Q: Here is a minibinder and its target, a thioesterase domain-containing protein from Sphingosinicellaceae.

Starting design: GKSEERIYRENGIRIDARYRSEDGLDTIDFKMYDENGELIAEGEAEQYDNGNDDSPPLKIYLYQDLPPLSYENELLLIRVAKEFIKEMRSQ

Target: MSTERTKRRTLVETEGPFEGWTRWHAENYNRFSDLIGPSWFKWDGGGIGEGKVVCRIPTEQRHANWQDYLHGGFLMAFIDQVLFAVAMPSLREHSAVTLTCNTEFVGGGKVGTPLDGSGEIVKETGKTIFIRGELYQPDNLICAFSGVLRKFPRK

Backbone model:
């Protein structure tokens, strides 16, 4: 009985400040991304390789470090989510794992202001996706990052 | 409760929708297909009916095992779901 799982869903927002955005998790699925979330994404140009995805996560005091800026660990966790959002169109028939996640922490993030992330695929091979991107708030670059995802056949 | 099935077609897109209503909750189960007949979205839309204009927002859930919809197709899905619920409420 307890072996059956709730099917994971995204939530398409139909009104309000996130109208036209999609929430990654419609519910709390008790996963690490739920611990730092909720978060949303939006594609502005359409198909694979066209336009950019923007990811957005509201920030709260629990995301703060001792100086009351956004914690480096929280930033890294959100970067990982942005990597997968950027790669999403390329993962239709593949699963993936993160091989590398590198960032320069170039600015302090303000707690209480939503944090945005975006990026692009720099190169894709049959097994590997190379991504570059940024985390930012209004007029404030916080991270410049790169990442590498390894693709696997979908199970 | 009420129940009804419809097929919507627009811009080469097909949406198969099944409406149902129970205890003040309107639900649509849907599947969305492109012009080649490929499934591009599956999920459900739901909205509680408060009996007036202050009903909660429509919620649309998409199963995560499919690629994201284009913005155009997302807007179409939202419009179809809102129209279907509105029509069923007016009967």
């Amino acid at each position: 009985m307890s072996t059956e799982r709730t099917k994971r869903r995204t939530l398409v927002e139909t009104e309000g400040p996130f109208e036209g955005w999609t929430r990654w998790h419609a519910e709390n699925y008790n996963r690490f991304s739920d611990l730092i979330g909720p978060s949303w994404f939006k594609w502005d140009g359409g198909g694979i390789g066209e336009g950019k995805v923007v990811c957005r996560i509201p920030t709260e005091q629990r995301h703060a470090n001792w100086q009351d800026y956004l914690h480096g660990g929280f930033l890294m966790a959100f970067i990982d989510q942005v990597l997968f959002a950027v790669a999403m169109p390329s993962l239709r028939e593949h699963s993936a794992v993160t091989l590398t996640c590198n960032t320069e922490f170039v600015g302090g993030g303000k707690v209480g202001t939503p944090l945005d992330g975006s990026g692009e695929i720099v190169k894709e091979t049959g097994k590997t996706i190379f991504i570059r991107g940024e985390l930012y708030q209004p007029d404030n670059l916080i991270c410049a990052f790169s990442g590498v995802l390894r693709k696997f056949p979908r199970k | 409760g009420k129940s009804e099935e419809r097929i919507y077609r627009e811009n080469g897109i097909r949406i198969d929708a099944r409406y149902r209503s129970e205890d003040g909750l309107d639900t649509i189960d849907f599947k969305m297909y492109d012009e080649n007949g490929e499934l591009i979205a599956e999920g459900e839309a739901e909205q509680y009916d408060n009996g007036n204009d202050d009903s909660p927002p429509l919620k649309i859930y998409l199963y995560q095992d499919l690629p994201p919809l284009s913005y155009e197709n997302e807007l179409l899905l939202i419009r179809v779901a809102k129209e279907f619920i509105k029509e069923m409420r007016s009967q």

How does the binder sit?

A: Its fifth strand runs alongside a target strand, with binder Ile60, Leu62 and Gln64 making backbone hydrogen bonds to target Val12, Thr10 and Arg8. The binder's helix covers target Val12 and Thr14, and the loop before it reaches target Met88 and Arg92. All structures and binding effects here are predictions, and none of these binders has been made or assayed.

Q: What happens when the binder takes leucine 58 to phenylalanine and glutamate 74 to phenylalanine?

A: Leu58 lies against target Thr14 and bonds to it through the backbone, while Glu74 touches target Val12 and hydrogen-bonds to Thr22. The variant is a predicted loss against the starting design, which stays the baseline. It cannot be placed reliably on the target. The rings may be too bulky, but neither substitution is isolated.

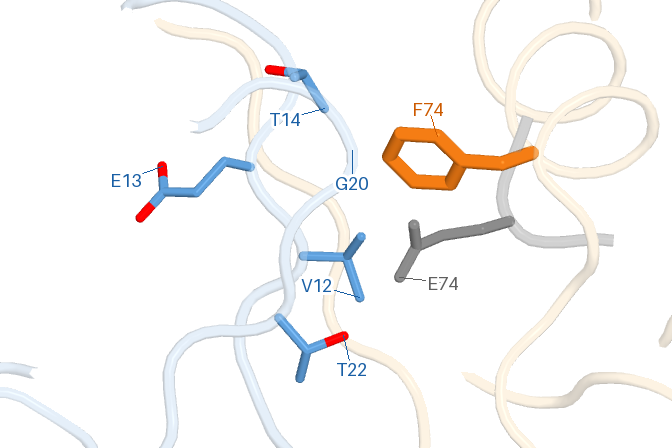
Glutamate 74 to phenylalanine near target Val12 and Thr22, with the old side chain gray, the new one orange and target residues blue. Each close-up shows one of several predicted models, with close polar atoms joined by dashes; a bond that most other predictions lack is treated as absent in the text.

Q: And lysine 59 to valine?

A: Lys59, on the pairing strand, only grazes target Leu11. The result is a predicted loss, with no dependable binding arrangement. Valine generally suits strands, and so faint an original contact does not explain the outcome.

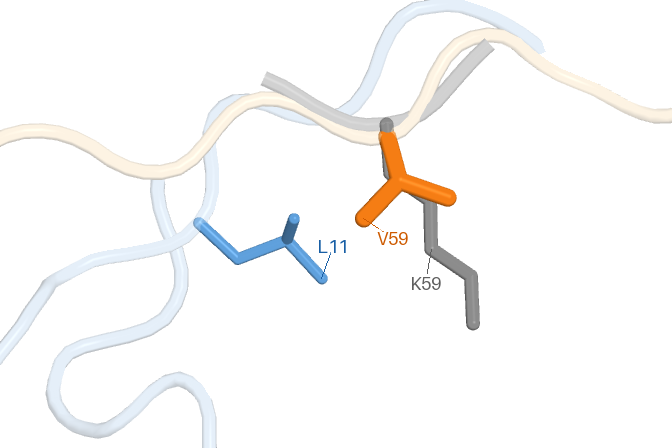
Lysine 59 to valine beside target Leu11, overlaid on the earlier design's pose.

Q: What if lysine 59 to valine comes with glutamine 64 to aspartate?

A: Besides the light touch of Lys59 on target Leu11, this involves Gln64, which lies along target Arg8, Arg9 and Thr10 and bonds to the backbones of Arg8 and Trp24. A loss is predicted again, and the placement is uncertain. Aspartate does not rescue the valine, despite the nearby arginines.

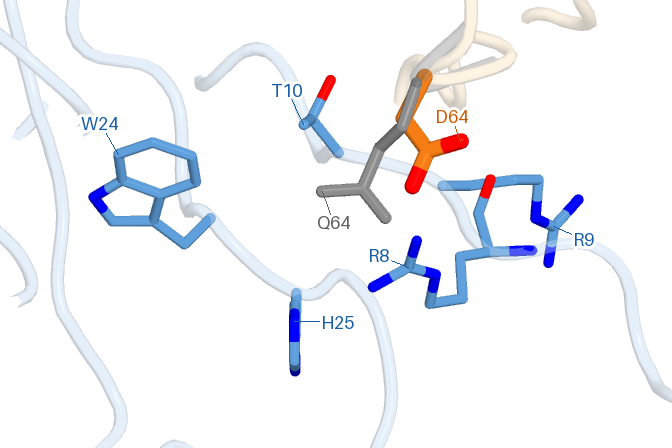
Glutamine 64 to aspartate near target Arg8, Arg9 and Trp24, overlaid on the earlier design's pose.

Q: How about tyrosine 61 to phenylalanine with proline 67 to alanine?

A: Tyr61, on the strand, rests against target Arg9, Leu11 and Ala26, and Pro67, in the loop, against target Arg92. This is a large predicted gain and becomes the baseline. Both new residues keep those partners. Binder Pro68 also reaches target Pro89, and binder Tyr71 pairs its backbone with target Trp43. Removing a proline may let the loop settle closer, though losing the tyrosine hydroxyl could matter too.

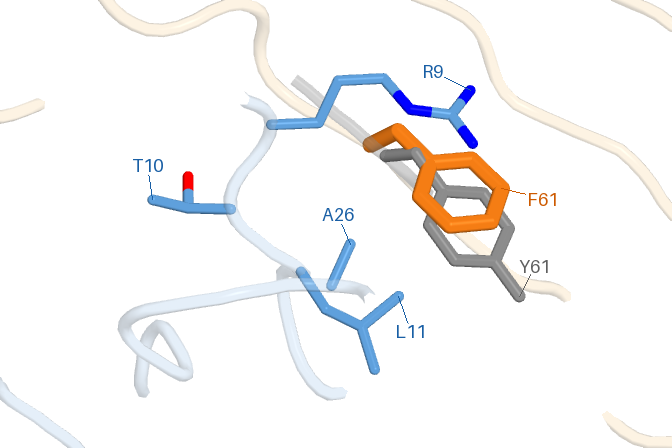
Tyrosine 61 to phenylalanine among target Arg9, Leu11 and Ala26.

Q: What of glutamate 38 to valine with glutamine 64 to methionine?

A: In this baseline, the loop residue Glu38 forms a salt bridge with target Arg92, and Gln64 contacts target Arg8. The pair gives a predicted gain, and both are carried forward. Val38 has no lasting contact. Met64 keeps the backbone bond and spreads across target Arg8, Arg9, Thr10 and Trp24, while binder Glu42 gains a salt bridge to target Arg5. Methionine's flexible, nonpolar chain may fit that surface better, but its share is unknown.

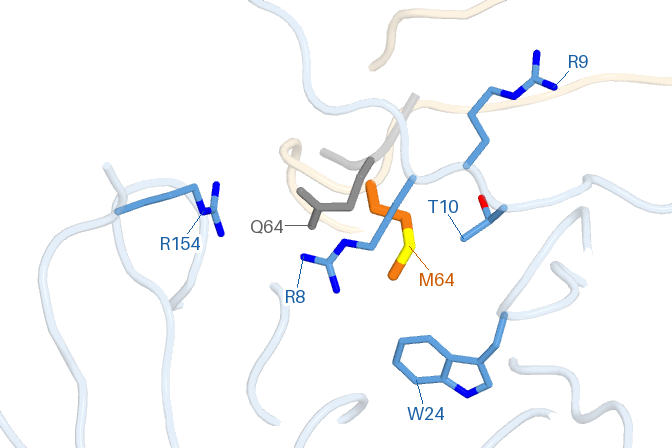
Glutamine 64 to methionine beside target Arg8, Arg9, Thr10 and Trp24.

Q: And proline 57 to asparagine with alanine 67 to lysine?

A: Both sit in loops, Pro57 against target Glu15 and Ala67 just brushing target Pro89 and Arg92. Predicted binding is about unchanged, so the baseline stays. Asn57 loses its contact, Lys67 only skims Arg92, and binder Phe61 trades target Ala26 for His25. The Glu15 contact seems dispensable.

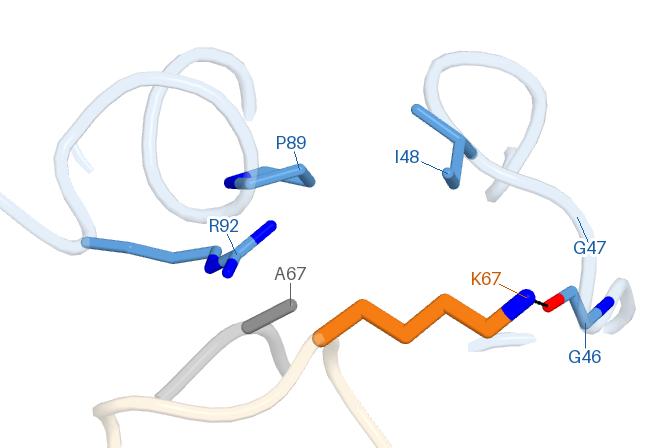
Alanine 67 to lysine near target Ile48, Pro89 and Arg92.

Q: What about isoleucine 60 to aspartate with tyrosine 63 to serine?

A: Ile60 pairs with the backbone of target Val12 and covers Val12 and Thr14. Tyr63 lies against target Arg5 and Arg9 here. The predicted loss is large, and no reliable complex emerges. A charge against valine is probably costly, and serine offers far less surface than tyrosine, so either could be responsible.

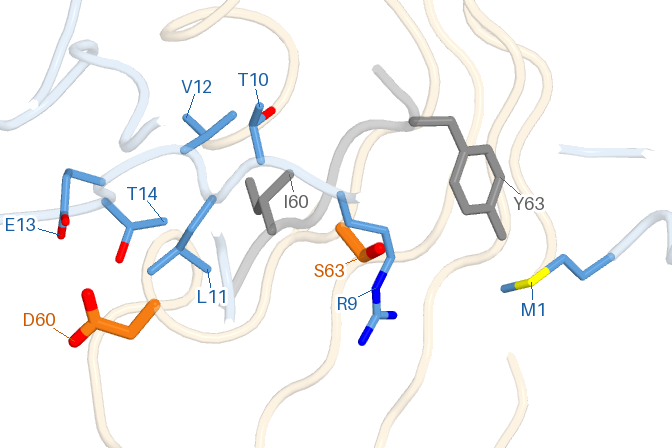
Isoleucine 60 to aspartate and tyrosine 63 to serine along target Arg9 to Thr14, overlaid on the earlier design's pose.

Q: What does glutamate 74 to glutamine do?

A: From the helix, Glu74 touches target Val12 and Gly20 and hydrogen-bonds to Thr22. The substitution brings a large predicted gain and joins the baseline. Gln74 keeps the Val12 and Thr22 contacts and adds a hydrogen bond to the Gly20 backbone, while binder Ile40 now meets target Ile48. The likely reason is that an amide can donate a hydrogen bond to a backbone carbonyl, which a carboxylate cannot. It also avoids placing a charge beside valine.

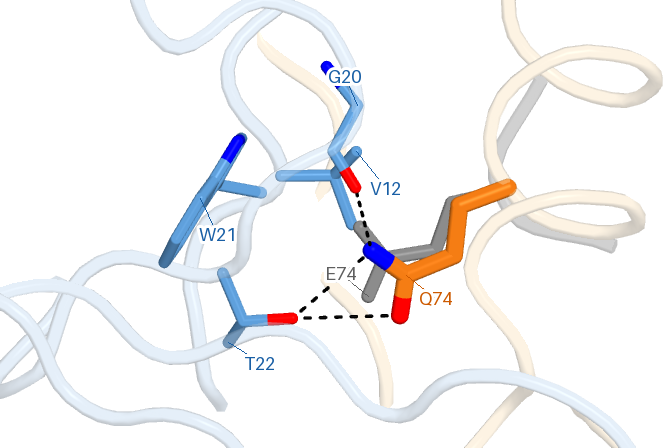
Glutamate 74 to glutamine beside target Val12, Gly20 and Thr22.

Q: And isoleucine 60 to proline with proline 68 to phenylalanine?

A: Ile60 holds the strand to target Val12, and Pro68 nestles against target Trp43, Met88 and Pro89. A large loss is predicted. Pro60 touches only target Leu11, while Phe68 leaves Trp43 and adds target Ile48 and Arg92. Binder Glu44 and Phe61 both lose target Arg9. Proline lacks a backbone amide hydrogen, so it probably disrupts the strand pairing, although Phe68 may contribute.

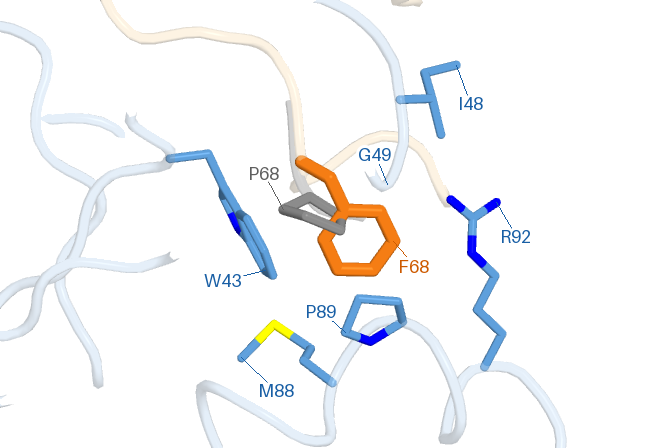
Proline 68 to phenylalanine among target Trp43, Ile48, Met88 and Pro89.

Q: How does isoleucine 40 to leucine fare with leucine 62 to phenylalanine?

A: Ile40, on the fourth strand, touches target Ile48. Leu62 pairs with target Thr10 and leans on Val12. This variant is a large predicted loss. Both side chains keep their partners, but the backbone bond to Thr10 disappears, and binder Glu44 and Phe61 lose target Arg9. The larger ring may pry the strands apart, though it is not tried alone.

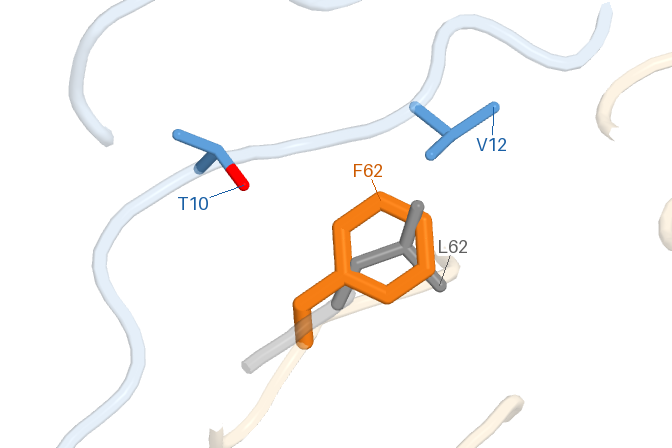
Leucine 62 to phenylalanine beside target Thr10 and Val12.

Q: What about aspartate 29 to phenylalanine with isoleucine 60 to phenylalanine?

A: Asp29, on the third strand, has no stable target contact, while Ile60 covers target Val12 and Thr14. The prediction is about level, and the baseline stands. Phe29 stays unengaged, and Phe60 preserves the backbone bond and both contacts, though binder Ile78 loses Val12. Position 60 appears to accept another hydrophobic residue if the pairing survives.

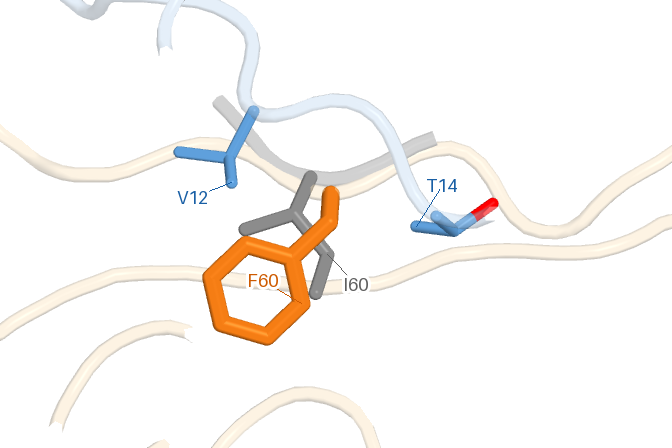
Isoleucine 60 to phenylalanine beside target Val12 and Thr14.

Q: And tyrosine 63 to arginine with alanine 67 to arginine?

A: Tyr63 now lies against target Lys7 and Arg9. Ala67 touches target Met88 and bonds through its backbone to Arg92. Together the substitutions give a large predicted loss. Arg63 holds no contact, and Arg67 lies against target Ile48 and Arg92 without that bond. Charge repulsion is plausible, perhaps more at 63, since the earlier variant with lysine at 67 holds level.

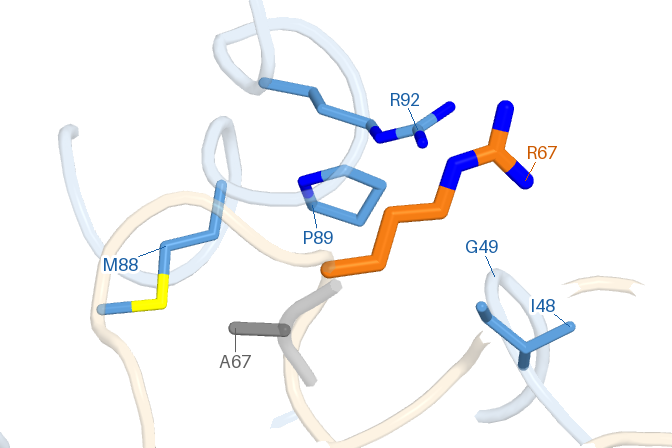
Alanine 67 to arginine near target Ile48, Met88 and Arg92.

Q: What comes of glutamate 44 to proline with glutamine 74 to leucine?

A: Glu44, on the fourth strand, forms a salt bridge with target Arg9, and Gln74 hydrogen-bonds to target Gly20 and Thr22. The outcome is a large predicted loss. Pro44 hardly reaches Arg9, Leu74 keeps only target Val12, and binder Tyr71 loses its bond to target Trp43. The missing polar contacts probably matter, and proline may also distort its strand.

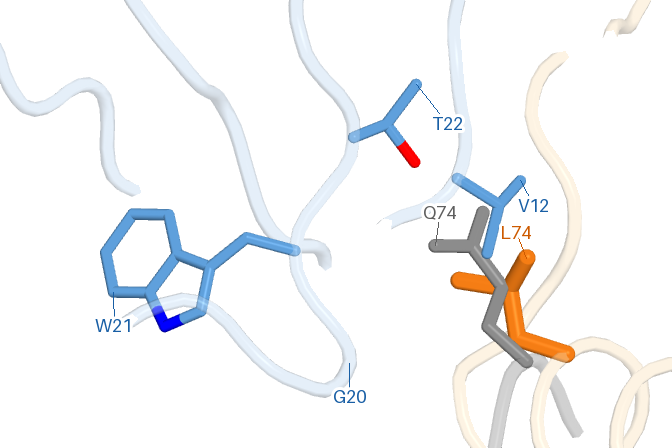
Glutamine 74 to leucine near target Val12, Gly20 and Thr22.

Q: How about leucine 58 to tyrosine?

A: Leu58, just before the pairing strand, rests on target Thr14 and makes a backbone hydrogen bond to it. A predicted loss follows. Tyr58 keeps only a glancing contact, and binder Pro57 and Ile40 lose target Glu15 and Ile48. An aromatic ring may not fit here, which agrees with the earlier variant carrying Phe58.

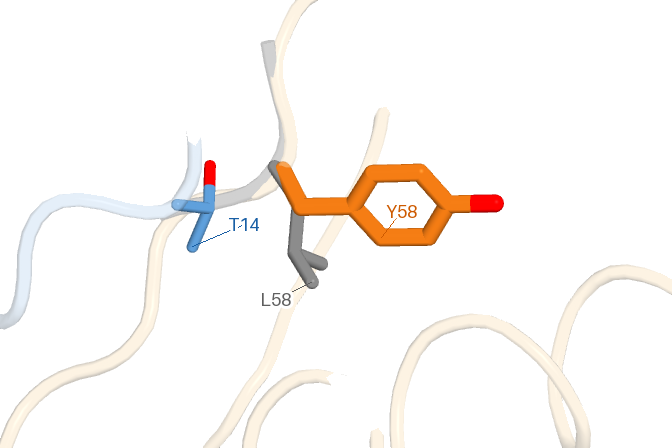
Leucine 58 to tyrosine beside target Thr14.

Q: And arginine 20 to lysine with proline 68 to glutamate?

A: Binder Arg20, on the second strand, has no persistent target contact, while Pro68 sits against target Trp43, Met88 and Pro89. The pair is a predicted loss. Lys20 remains unengaged. Glu68 keeps Trp43, meets target Ile48 and forms a salt bridge with Arg92, but leaves Met88 and Pro89. The bridge may not repay that nonpolar packing.

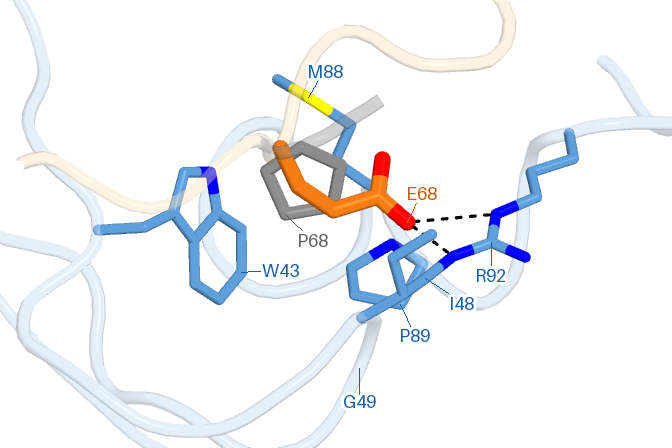
Proline 68 to glutamate among target Trp43, Met88, Pro89 and Arg92.

Q: What does isoleucine 40 to valine do?

A: Ile40 touches target Ile48. Predicted binding is about the same, and the baseline keeps isoleucine. The shorter valine gives up the contact, which suggests it contributes little.

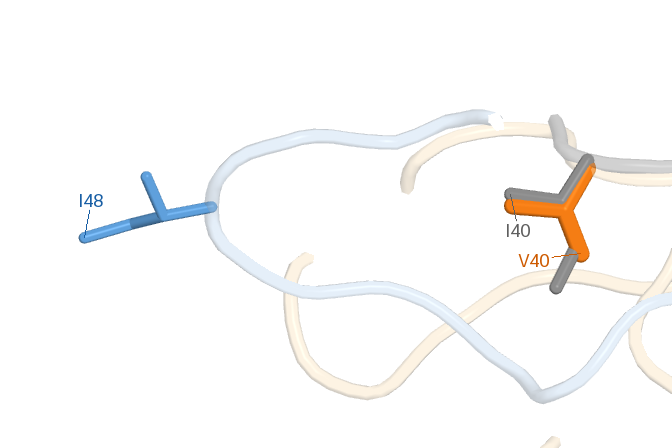
Isoleucine 40 to valine near target Ile48.

Q: And arginine 18 to alanine?

A: Arg18, on the binder's second strand, has no regular partner on the target. The prediction is essentially neutral, so the baseline remains. Alanine has no partner either, as expected for a position outside the interface.

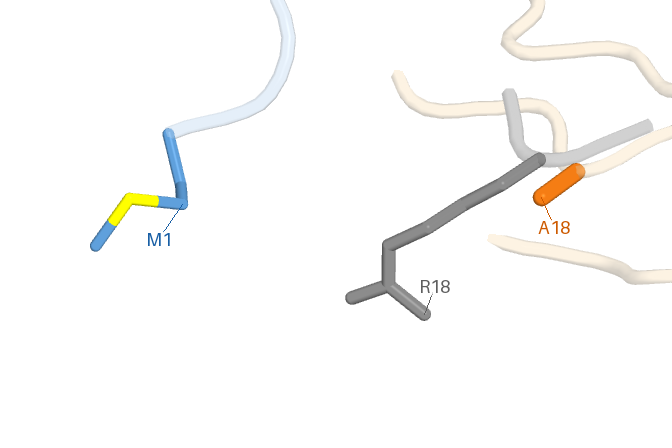
Arginine 18 to alanine, shown with target Met1.

Q: What about arginine 20 to histidine with lysine 59 to histidine?

A: Arg20 makes no lasting contact, and Lys59 now rests against target Leu11. This comes out as a predicted loss. His20 stays unengaged and His59 keeps Leu11, while binder Leu75 loses target Glu19. The contacts at the substituted positions do not explain the result.

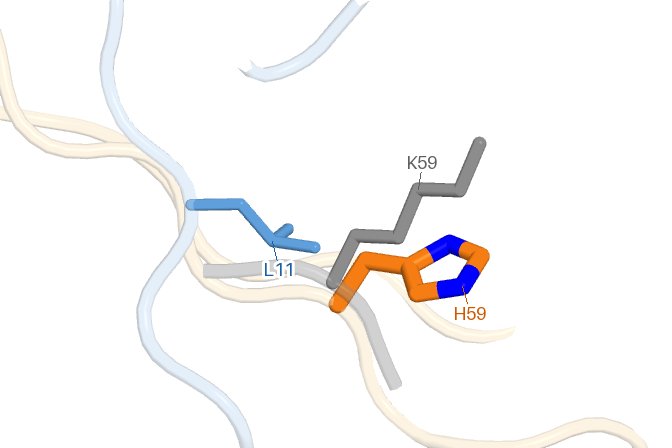
Lysine 59 to histidine beside target Leu11.

Q: Which design is best overall?

A: It is the baseline carrying glutamate 38 to valine, tyrosine 61 to phenylalanine, glutamine 64 to methionine, proline 67 to alanine and glutamate 74 to glutamine. It shows a large predicted gain over the start, with a confidently modelled interface.

Its sequence is: GKSEERIYRENGIRIDARYRSEDGLDTIDFKMYDENGVLIAEGEAEQYDNGNDDSPPLKIFLYMDLAPLSYENQLLLIRVAKEFIKEMRSQ

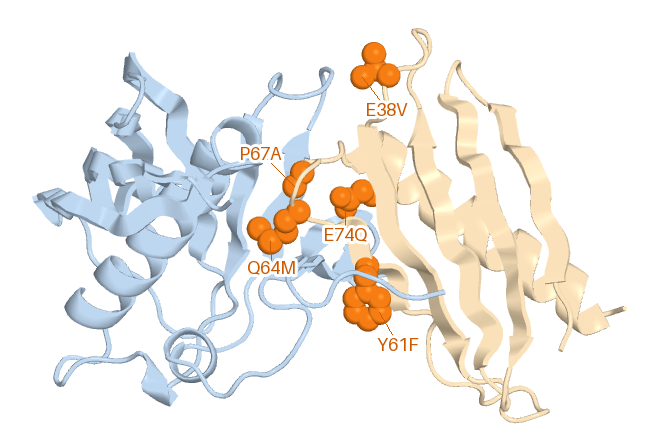
The whole final complex, with the target pale blue, the binder pale orange and side chains that differ from the start as orange spheres.

Q: So what does this target want from a binder?

A: The predictions favor intact backbone pairing from binder positions 60, 62 and 64 to target Val12, Thr10 and Arg8. Along that stretch they favor leucine at 58 and 62, lysine at 59, and isoleucine or phenylalanine at 60. Binder Phe61, Tyr63 and Met64 surround target Arg9, with binder Glu44 supplying the opposite charge, though these choices are only ever changed in pairs.

The clearest single preference is glutamine at binder position 74, hydrogen-bonding to target Gly20 and Thr22. In the binder's loop, compact Ala67 and Pro68 appear to suit the patch around target Trp43, Met88 and Pro89.

The predictions argue against tyrosine at binder position 58 and valine at 59. With the doubt that paired substitutions leave, they also disfavor proline at 44 or 60, aspartate at 60, a ring at 62, arginine at 63 and 67, glutamate at 68, and a nonpolar side chain at 74.